The target, an EthD domain-containing protein from Pseudomonadota: MIKLIIAIKRKSNFTQEEFREYLSTTHAKLVRECPASQKFVRKYVQSYTLPIGIDGRQLDTSSQGFDAASELWFDTTEDMRSFFFNPDYLANVRPDESKFSDMEHCVFFVTEERQII

The starting binder, a nanobody numbered sequentially rather than by an antibody scheme: EVQLLESGGGEVQPGGSLRLSCAASGFTVSTYVLSWYRQAPGKQREWVSVILTDGDTHYAESVKGRFTISRDNAKNTLYLQMSSLRAEDTAVYYCTSEETNDGIVMRFREYWGQGTLVTVKP

A model of the two together, with the target as the first chain:
Amino acid sequence: MIKLIIAIKRKSNFTQEEFREYLSTTHAKLVRECPASQKFVRKYVQSYTLPIGIDGRQLDTSSQGFDAASELWFDTTEDMRSFFFNPDYLANVRPDESKFSDMEHCVFFVTEERQII
Amino acid sequence: EVQLLESGGGEVQPGGSLRLSCAASGFTVSTYVLSWYRQAPGKQREWVSVILTDGDTHYAESVKGRFTISRDNAKNTLYLQMSSLRAEDTAVYYCTSEETNDGIVMRFREYWGQGTLVTVKP
């Protein structure tokens, strides 16, 4: 099983609250309803950045940093490719991503998990 | 500087054919994921087709079997061969390219052309 991690920078015309609302409702609905998701995605989690440092202090929410991380689990790398290049995903989900994310400032990478605790 | 320039649009009767071209400069077409999108008046832009770096292709259901995406690496050009055209295919057609950075941590860079108009007249 593999996991794709996507660190997301919101579009500059979105507030953090507008971004959280859009990603967790409008965009998430498109992903849930996509037939390719039901076939290939085993788990999908969205994590939203809090303005809190590792020492527990409140931080200034500057323009530097990511606003969320999306995590998607697949059985194989072939399933991940089949999802992202599926006609249903490309037609209905992929075009929505640029409406709320600053694509050039997003990063992503493919991982395998090891549970330590 | 990456540039994409579409051409080959025009008027055609229903059932007709057109071939769109997208001349690329500033990158090599074989190293990027390349797509066609279209936008009809008053409608949202919609995905039409993609060709992957390994040559694999995918199509929107509305165009599957009628449109063929291809590239010519020697001419650094992306094509869309359209046949059996219908009134609902009337739109401005855009080519796009998507670059991911080298290395394990990847970023998207997406480039768009100016578009070429296709009109299917009754």

The site spanned helices and a strand. Binder Val33 (CDR1), Trp47 (framework), Val50 and Leu52 (CDR2) covered a hydrophobic helical patch of target Phe85, Pro87, Leu90 and Ala91. Acidic binder residues paired with target Arg81 and Arg94, while CDR3 lay along the target strand from Val107 to Phe109.

Every structure and binding outcome here was predicted by computation, not measured. Each design was built on and compared with the reference, the best design so far.

## Design 1: position 54

The aspartate 54 to tyrosine variant, modelled with the target, was seemingly a much weaker binder. Asp54 in CDR2 had formed a salt bridge with target Arg81, which neutral tyrosine cannot do. The variant could not be placed reliably, so the lost charge was only a plausible cause.

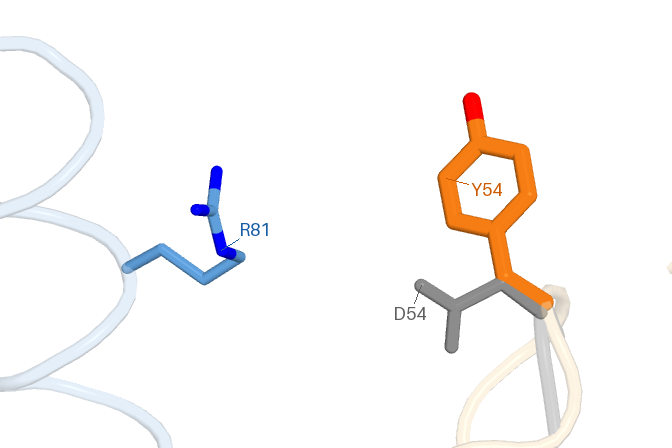
Aspartate 54 (gray, old) to tyrosine (orange, new), with target Arg81 (blue). These views use one predicted model apiece and draw its polar contacts as dashes; only those that persist from model to model count as bonds in the text.

## Design 2: position 98

Glutamate 98 to tyrosine lost to the reference in predicted binding. In CDR3, a salt bridge with target Arg94 became a glancing contact, suggesting that a ring was a poor replacement for the carboxylate.

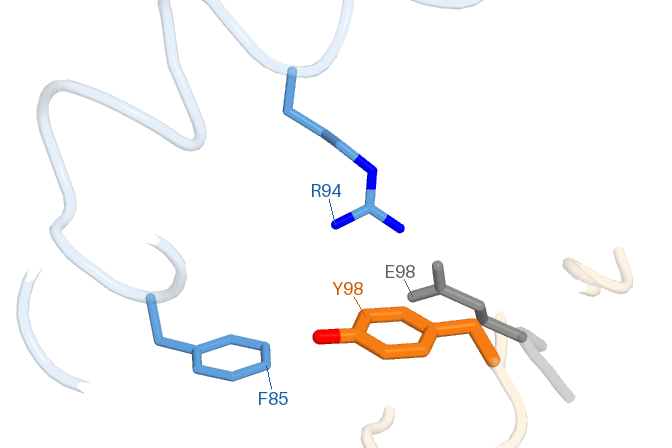
Glutamate 98 to tyrosine, with target Phe85 and Arg94.

## Design 3: positions 107 and 108

Arginine 107 to glutamate with phenylalanine 108 to arginine left the nanobody a weaker predicted binder. In CDR3, residue 107 loosened from target Val107, and Val105 left target Phe109. The new Arg108 bridged to target Glu97 but approached the like charge of target Arg94. Lost packing or repulsion could have been responsible.

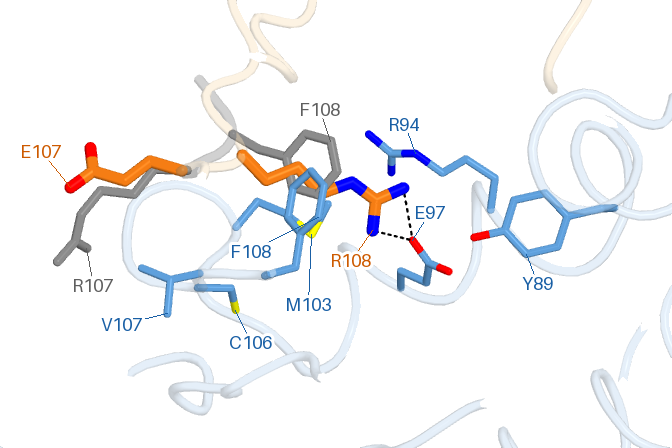
Arginine 107 to glutamate and phenylalanine 108 to arginine, with target Arg94, Glu97 and Val107.

## Design 4: positions 100 and 107

Once threonine 100 to valine and arginine 107 to glutamate were introduced, the predicted interaction weakened. Val100 in CDR3 gained contact with target Phe108, as did binder His58 with target Pro87. Glu107 again only brushed target Val107, making it the suspect, although it was never tested alone.

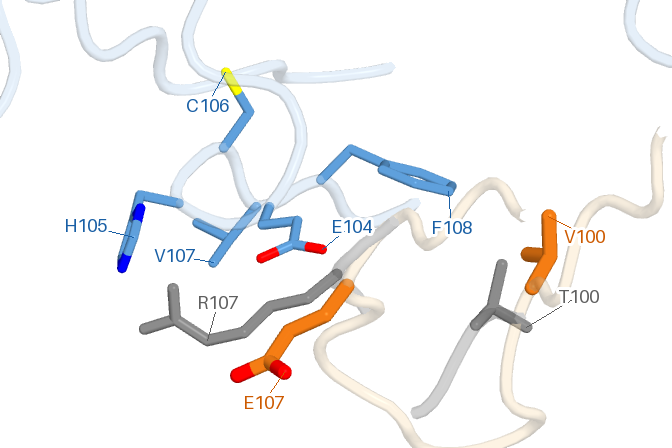
Threonine 100 to valine and arginine 107 to glutamate, with target Val107 and Phe108.

## Design 5: positions 106 and 108

Modelled in complex, the variant with methionine 106 to glutamine and phenylalanine 108 to isoleucine was seemingly a stronger binder. Gln106 kept the backbone hydrogen bond and packing with target Phe108. The smaller Ile108 also stayed against that ring but gave up target Met103. These contacts did not explain the gain, and neither substitution could be credited alone. Both entered the reference.

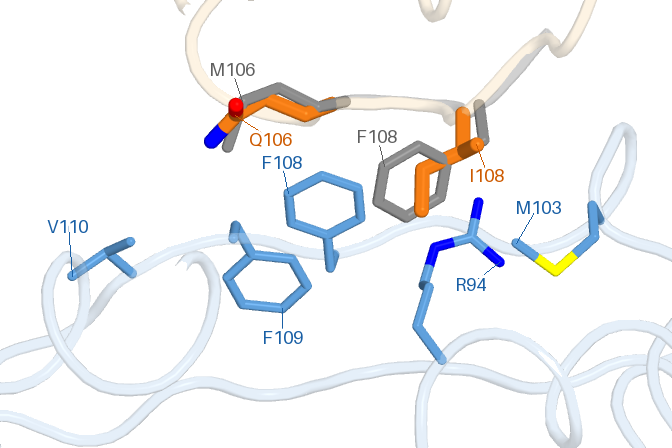
Methionine 106 to glutamine and phenylalanine 108 to isoleucine, with target Met103 and Phe108.

## Design 6: positions 56 and 110

Against aspartate 56 to serine with glutamate 110 to aspartate, the reference had the predicted advantage. The shorter Asp110 in CDR3 still bridged to target Arg94, whereas Ser56 in CDR2 lost the salt bridge with target Arg81, the likelier cost.

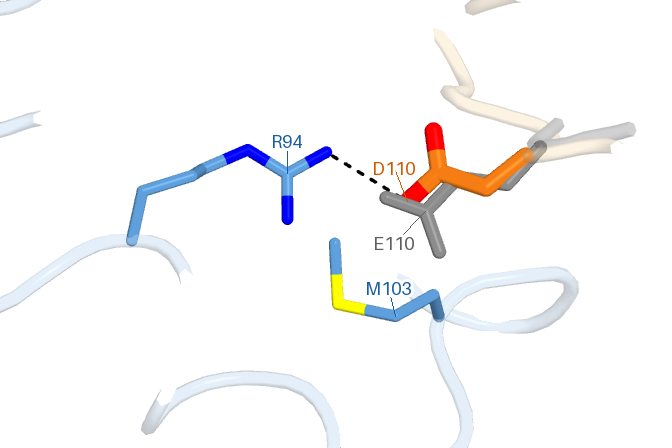
Glutamate 110 to aspartate, with target Arg94 and Met103.

## Design 7: position 109

Arginine 109 to asparagine left the binder weaker in the prediction. The long CDR3 arginine had rested against target Glu104. Asparagine scarcely reached it, so length and positive charge may both have mattered.

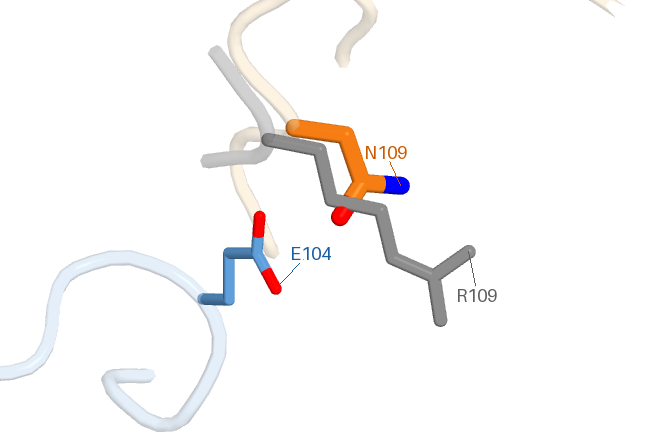
Arginine 109 to asparagine, with target Glu104.

## Design 8: position 58

Once histidine 58 to glutamine was introduced, the computed interaction strengthened. His58 in CDR2 had only grazed target Phe85, while Gln58 settled against target Pro87. The flexible side chain perhaps fitted this helical surface better than a rigid ring. This variant became the reference.

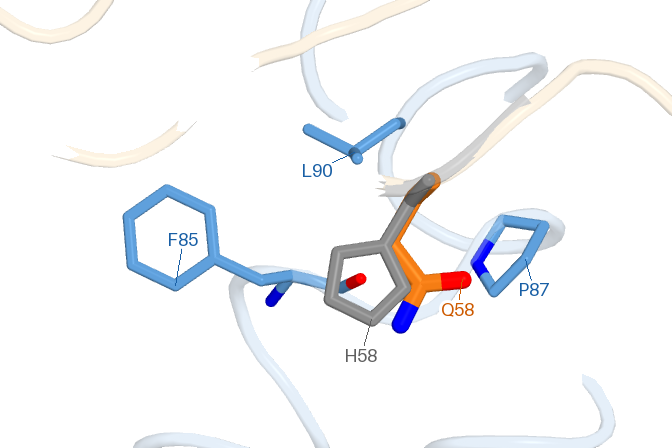
Histidine 58 to glutamine, with target Phe85, Pro87 and Leu90.

## Design 9: position 107

The modelled arginine 107 to threonine variant was seemingly no different as a binder. Packing against target Val107 gave way to a hydrogen bond with the backbone of target Glu104, apparently an even trade. The reference kept arginine.

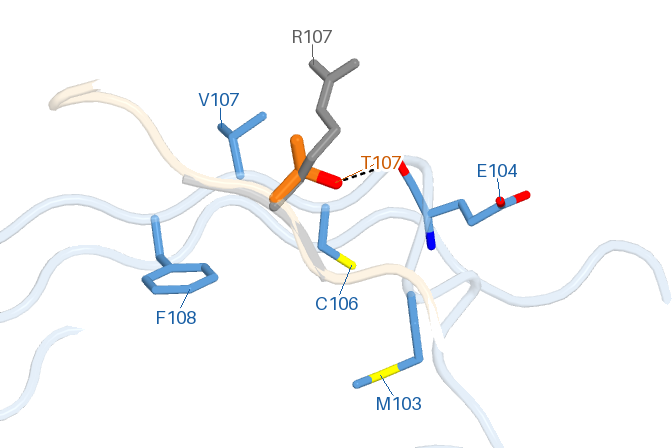
Arginine 107 to threonine, with target Glu104 and Val107.

## Design 10: position 106

Between glutamine 106 to tyrosine and the reference, predicted binding favored the reference. Both residues lay against target Phe108 and made the same backbone hydrogen bond, so the contacts left the loss unexplained.

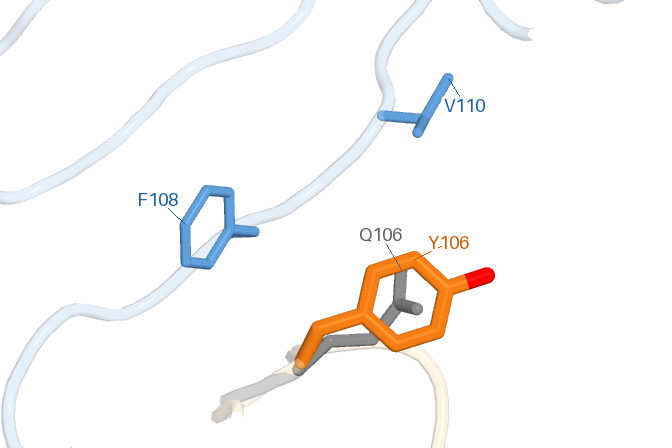
Glutamine 106 to tyrosine, with target Phe108 and Val110.

## Design 11: positions 52 and 109

Leucine 52 to methionine with arginine 109 to asparagine left a far weaker predicted binder. Met52 kept target Phe85 and also reached Arg81. However, Asn109 lost the salt bridge that Arg109 now made with target Glu104, and binder Glu110 lost its bridge to target Arg94. Extra packing by binder Glu98 and Ile108 apparently could not replace these charge pairs. Asn109 had already hurt alone, but the role of Met52 was unresolved.

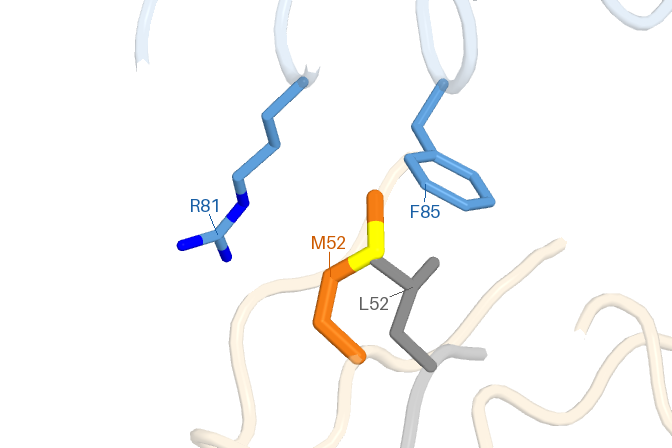
Leucine 52 to methionine, with target Arg81 and Phe85.

## Design 12: position 107

Once arginine 107 to leucine was introduced, the modelled interaction weakened. Although hydrophobic, leucine merely skimmed target Val107, and neighboring binder Arg109 lost its salt bridge with target Glu104. Unlike threonine, leucine had no side-chain hydrogen bond to offer, which may explain their different outcomes.

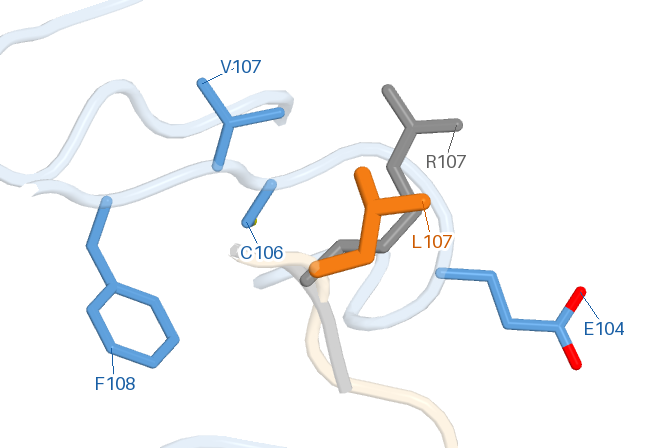
Arginine 107 to leucine, with target Glu104 and Val107.

## Design 13: positions 50 and 104

The variant with valine 50 to tyrosine and isoleucine 104 to aspartate was, as modelled, seemingly a much weaker binder. Val50 had sat against target Leu90, and Ile104 in CDR3 had lightly touched target Phe108 and Phe109. Crowding at 50 or a charge beside those rings could have hurt, but no dependable arrangement emerged to check either idea.

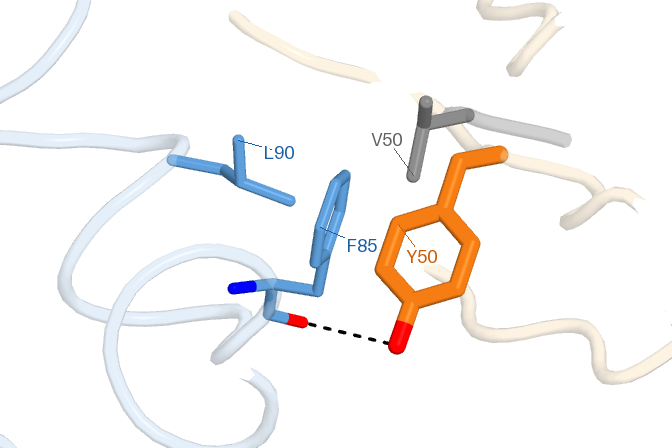
Valine 50 to tyrosine, with target Phe85 and Leu90.

## Design 14: position 108

Isoleucine 108 to valine tied with the reference in predicted binding. Both branched side chains met target Phe108, so the extra carbon seemed dispensable. The reference retained isoleucine.

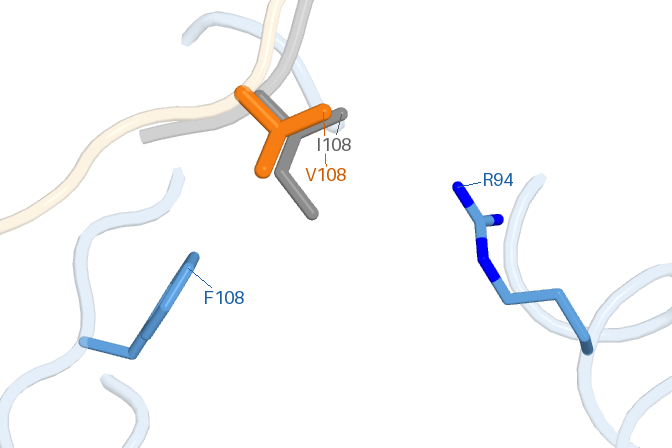
Isoleucine 108 to valine, with target Arg94 and Phe108.

## Design 15: positions 98 and 109

Glutamate 98 to tyrosine with arginine 109 to tyrosine left a binder expected to be weaker. The salt bridges with target Arg94 and Glu104 both disappeared. Tyr98 leaned on target Phe85 instead, which seemingly did not compensate.

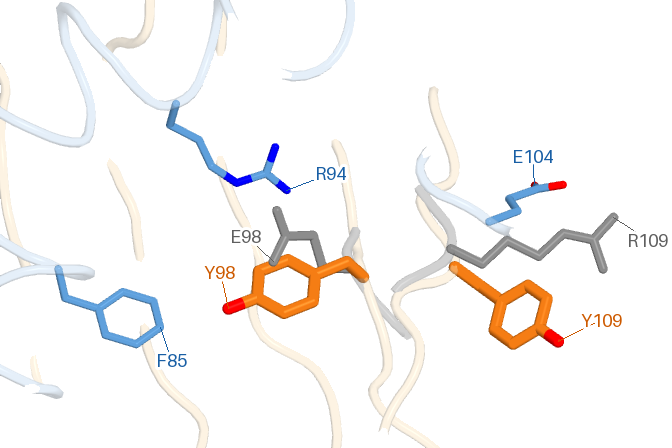
Glutamate 98 to tyrosine and arginine 109 to tyrosine, with target Phe85, Arg94 and Glu104.

## Design 16: positions 59 and 98

Once tyrosine 59 to asparagine and glutamate 98 to tyrosine were introduced, the predicted interaction weakened. Residue 59 in CDR2 hardly met target Pro87 in either form. Tyr98 forfeited the bridge to target Arg94, and binder Arg109 came away from target Glu104, again pointing to lost charge pairing.

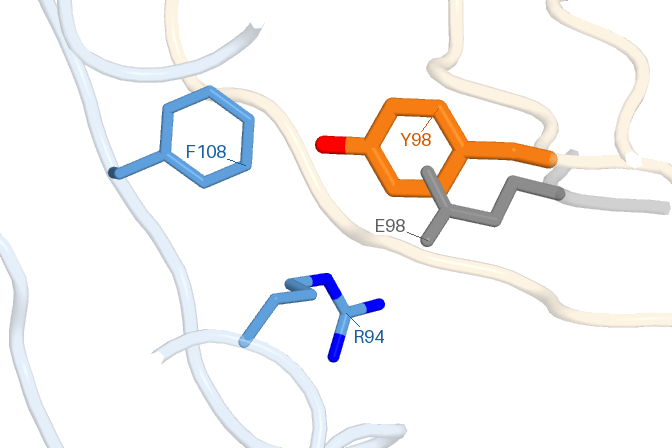
Glutamate 98 to tyrosine, with target Arg94 and Phe108.

## Design 17: positions 98 and 106

Modelled with the target, the variant combining glutamate 98 to tyrosine and glutamine 106 to lysine was seemingly a far weaker binder. Tyr98 lay against target Arg94 without a salt bridge, while Lys106 preserved the contacts with target Phe108. Binder Ile108 gained target Met103, but binder Val105 lost target Phe109. The drop exceeded that for Tyr98 alone on an earlier reference, hinting that lysine added a cost.

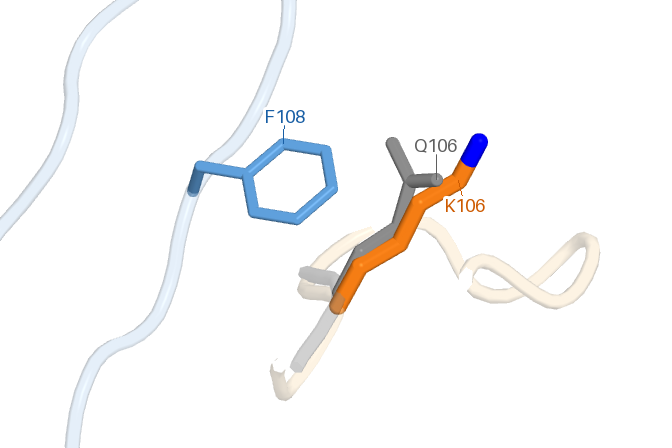
Glutamine 106 to lysine, with target Phe108.

## What the predictions favored

The best overall was design 8: EVQLLESGGGEVQPGGSLRLSCAASGFTVSTYVLSWYRQAPGKQREWVSVILTDGDTQYAESVKGRFTISRDNAKNTLYLQMSSLRAEDTAVYYCTSEETNDGIVQRIREYWGQGTLVTVKP

It carried histidine 58 to glutamine, methionine 106 to glutamine and phenylalanine 108 to isoleucine. It was predicted to bind far better than the start, with moderate confidence in the interface, which also included a hydrogen bond from framework Gln44 to target Lys99.

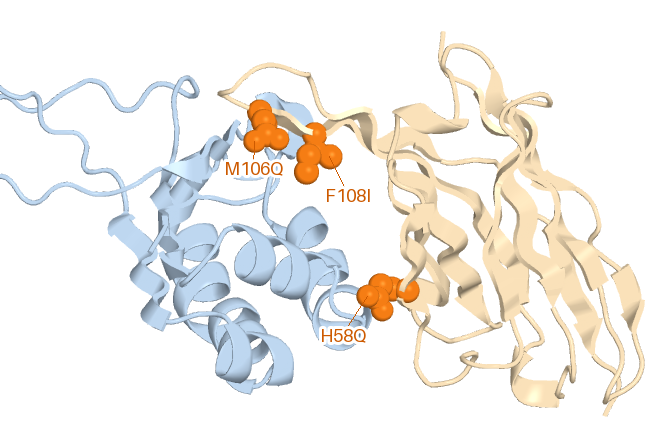
The final complex, with the target pale blue, the binder pale orange and the substituted side chains as orange spheres.

The predictions favored complementary charges around hydrophobic contacts: acids at binder positions 54 and 56 for target Arg81, acids at 98 and 110 for target Arg94, and arginine at 109 for target Glu104. Binder Val33, Trp47, Val50 and Leu52 covered the helical patch, where glutamine suited position 58 better than histidine.

Along the target strand, the favored binder kept hydrophobic Val105, with glutamine at 106 making the backbone hydrogen bond and isoleucine or valine at 108. Position 107 accepted arginine or threonine. The predictions argued against leucine at 107, tyrosine at 106 and, most consistently, trading a salt bridge for a neutral side chain. Glutamate at 107, arginine at 108, lysine at 106, tyrosine at 50 and aspartate at 104 also looked worth avoiding, although each was seen only alongside another substitution.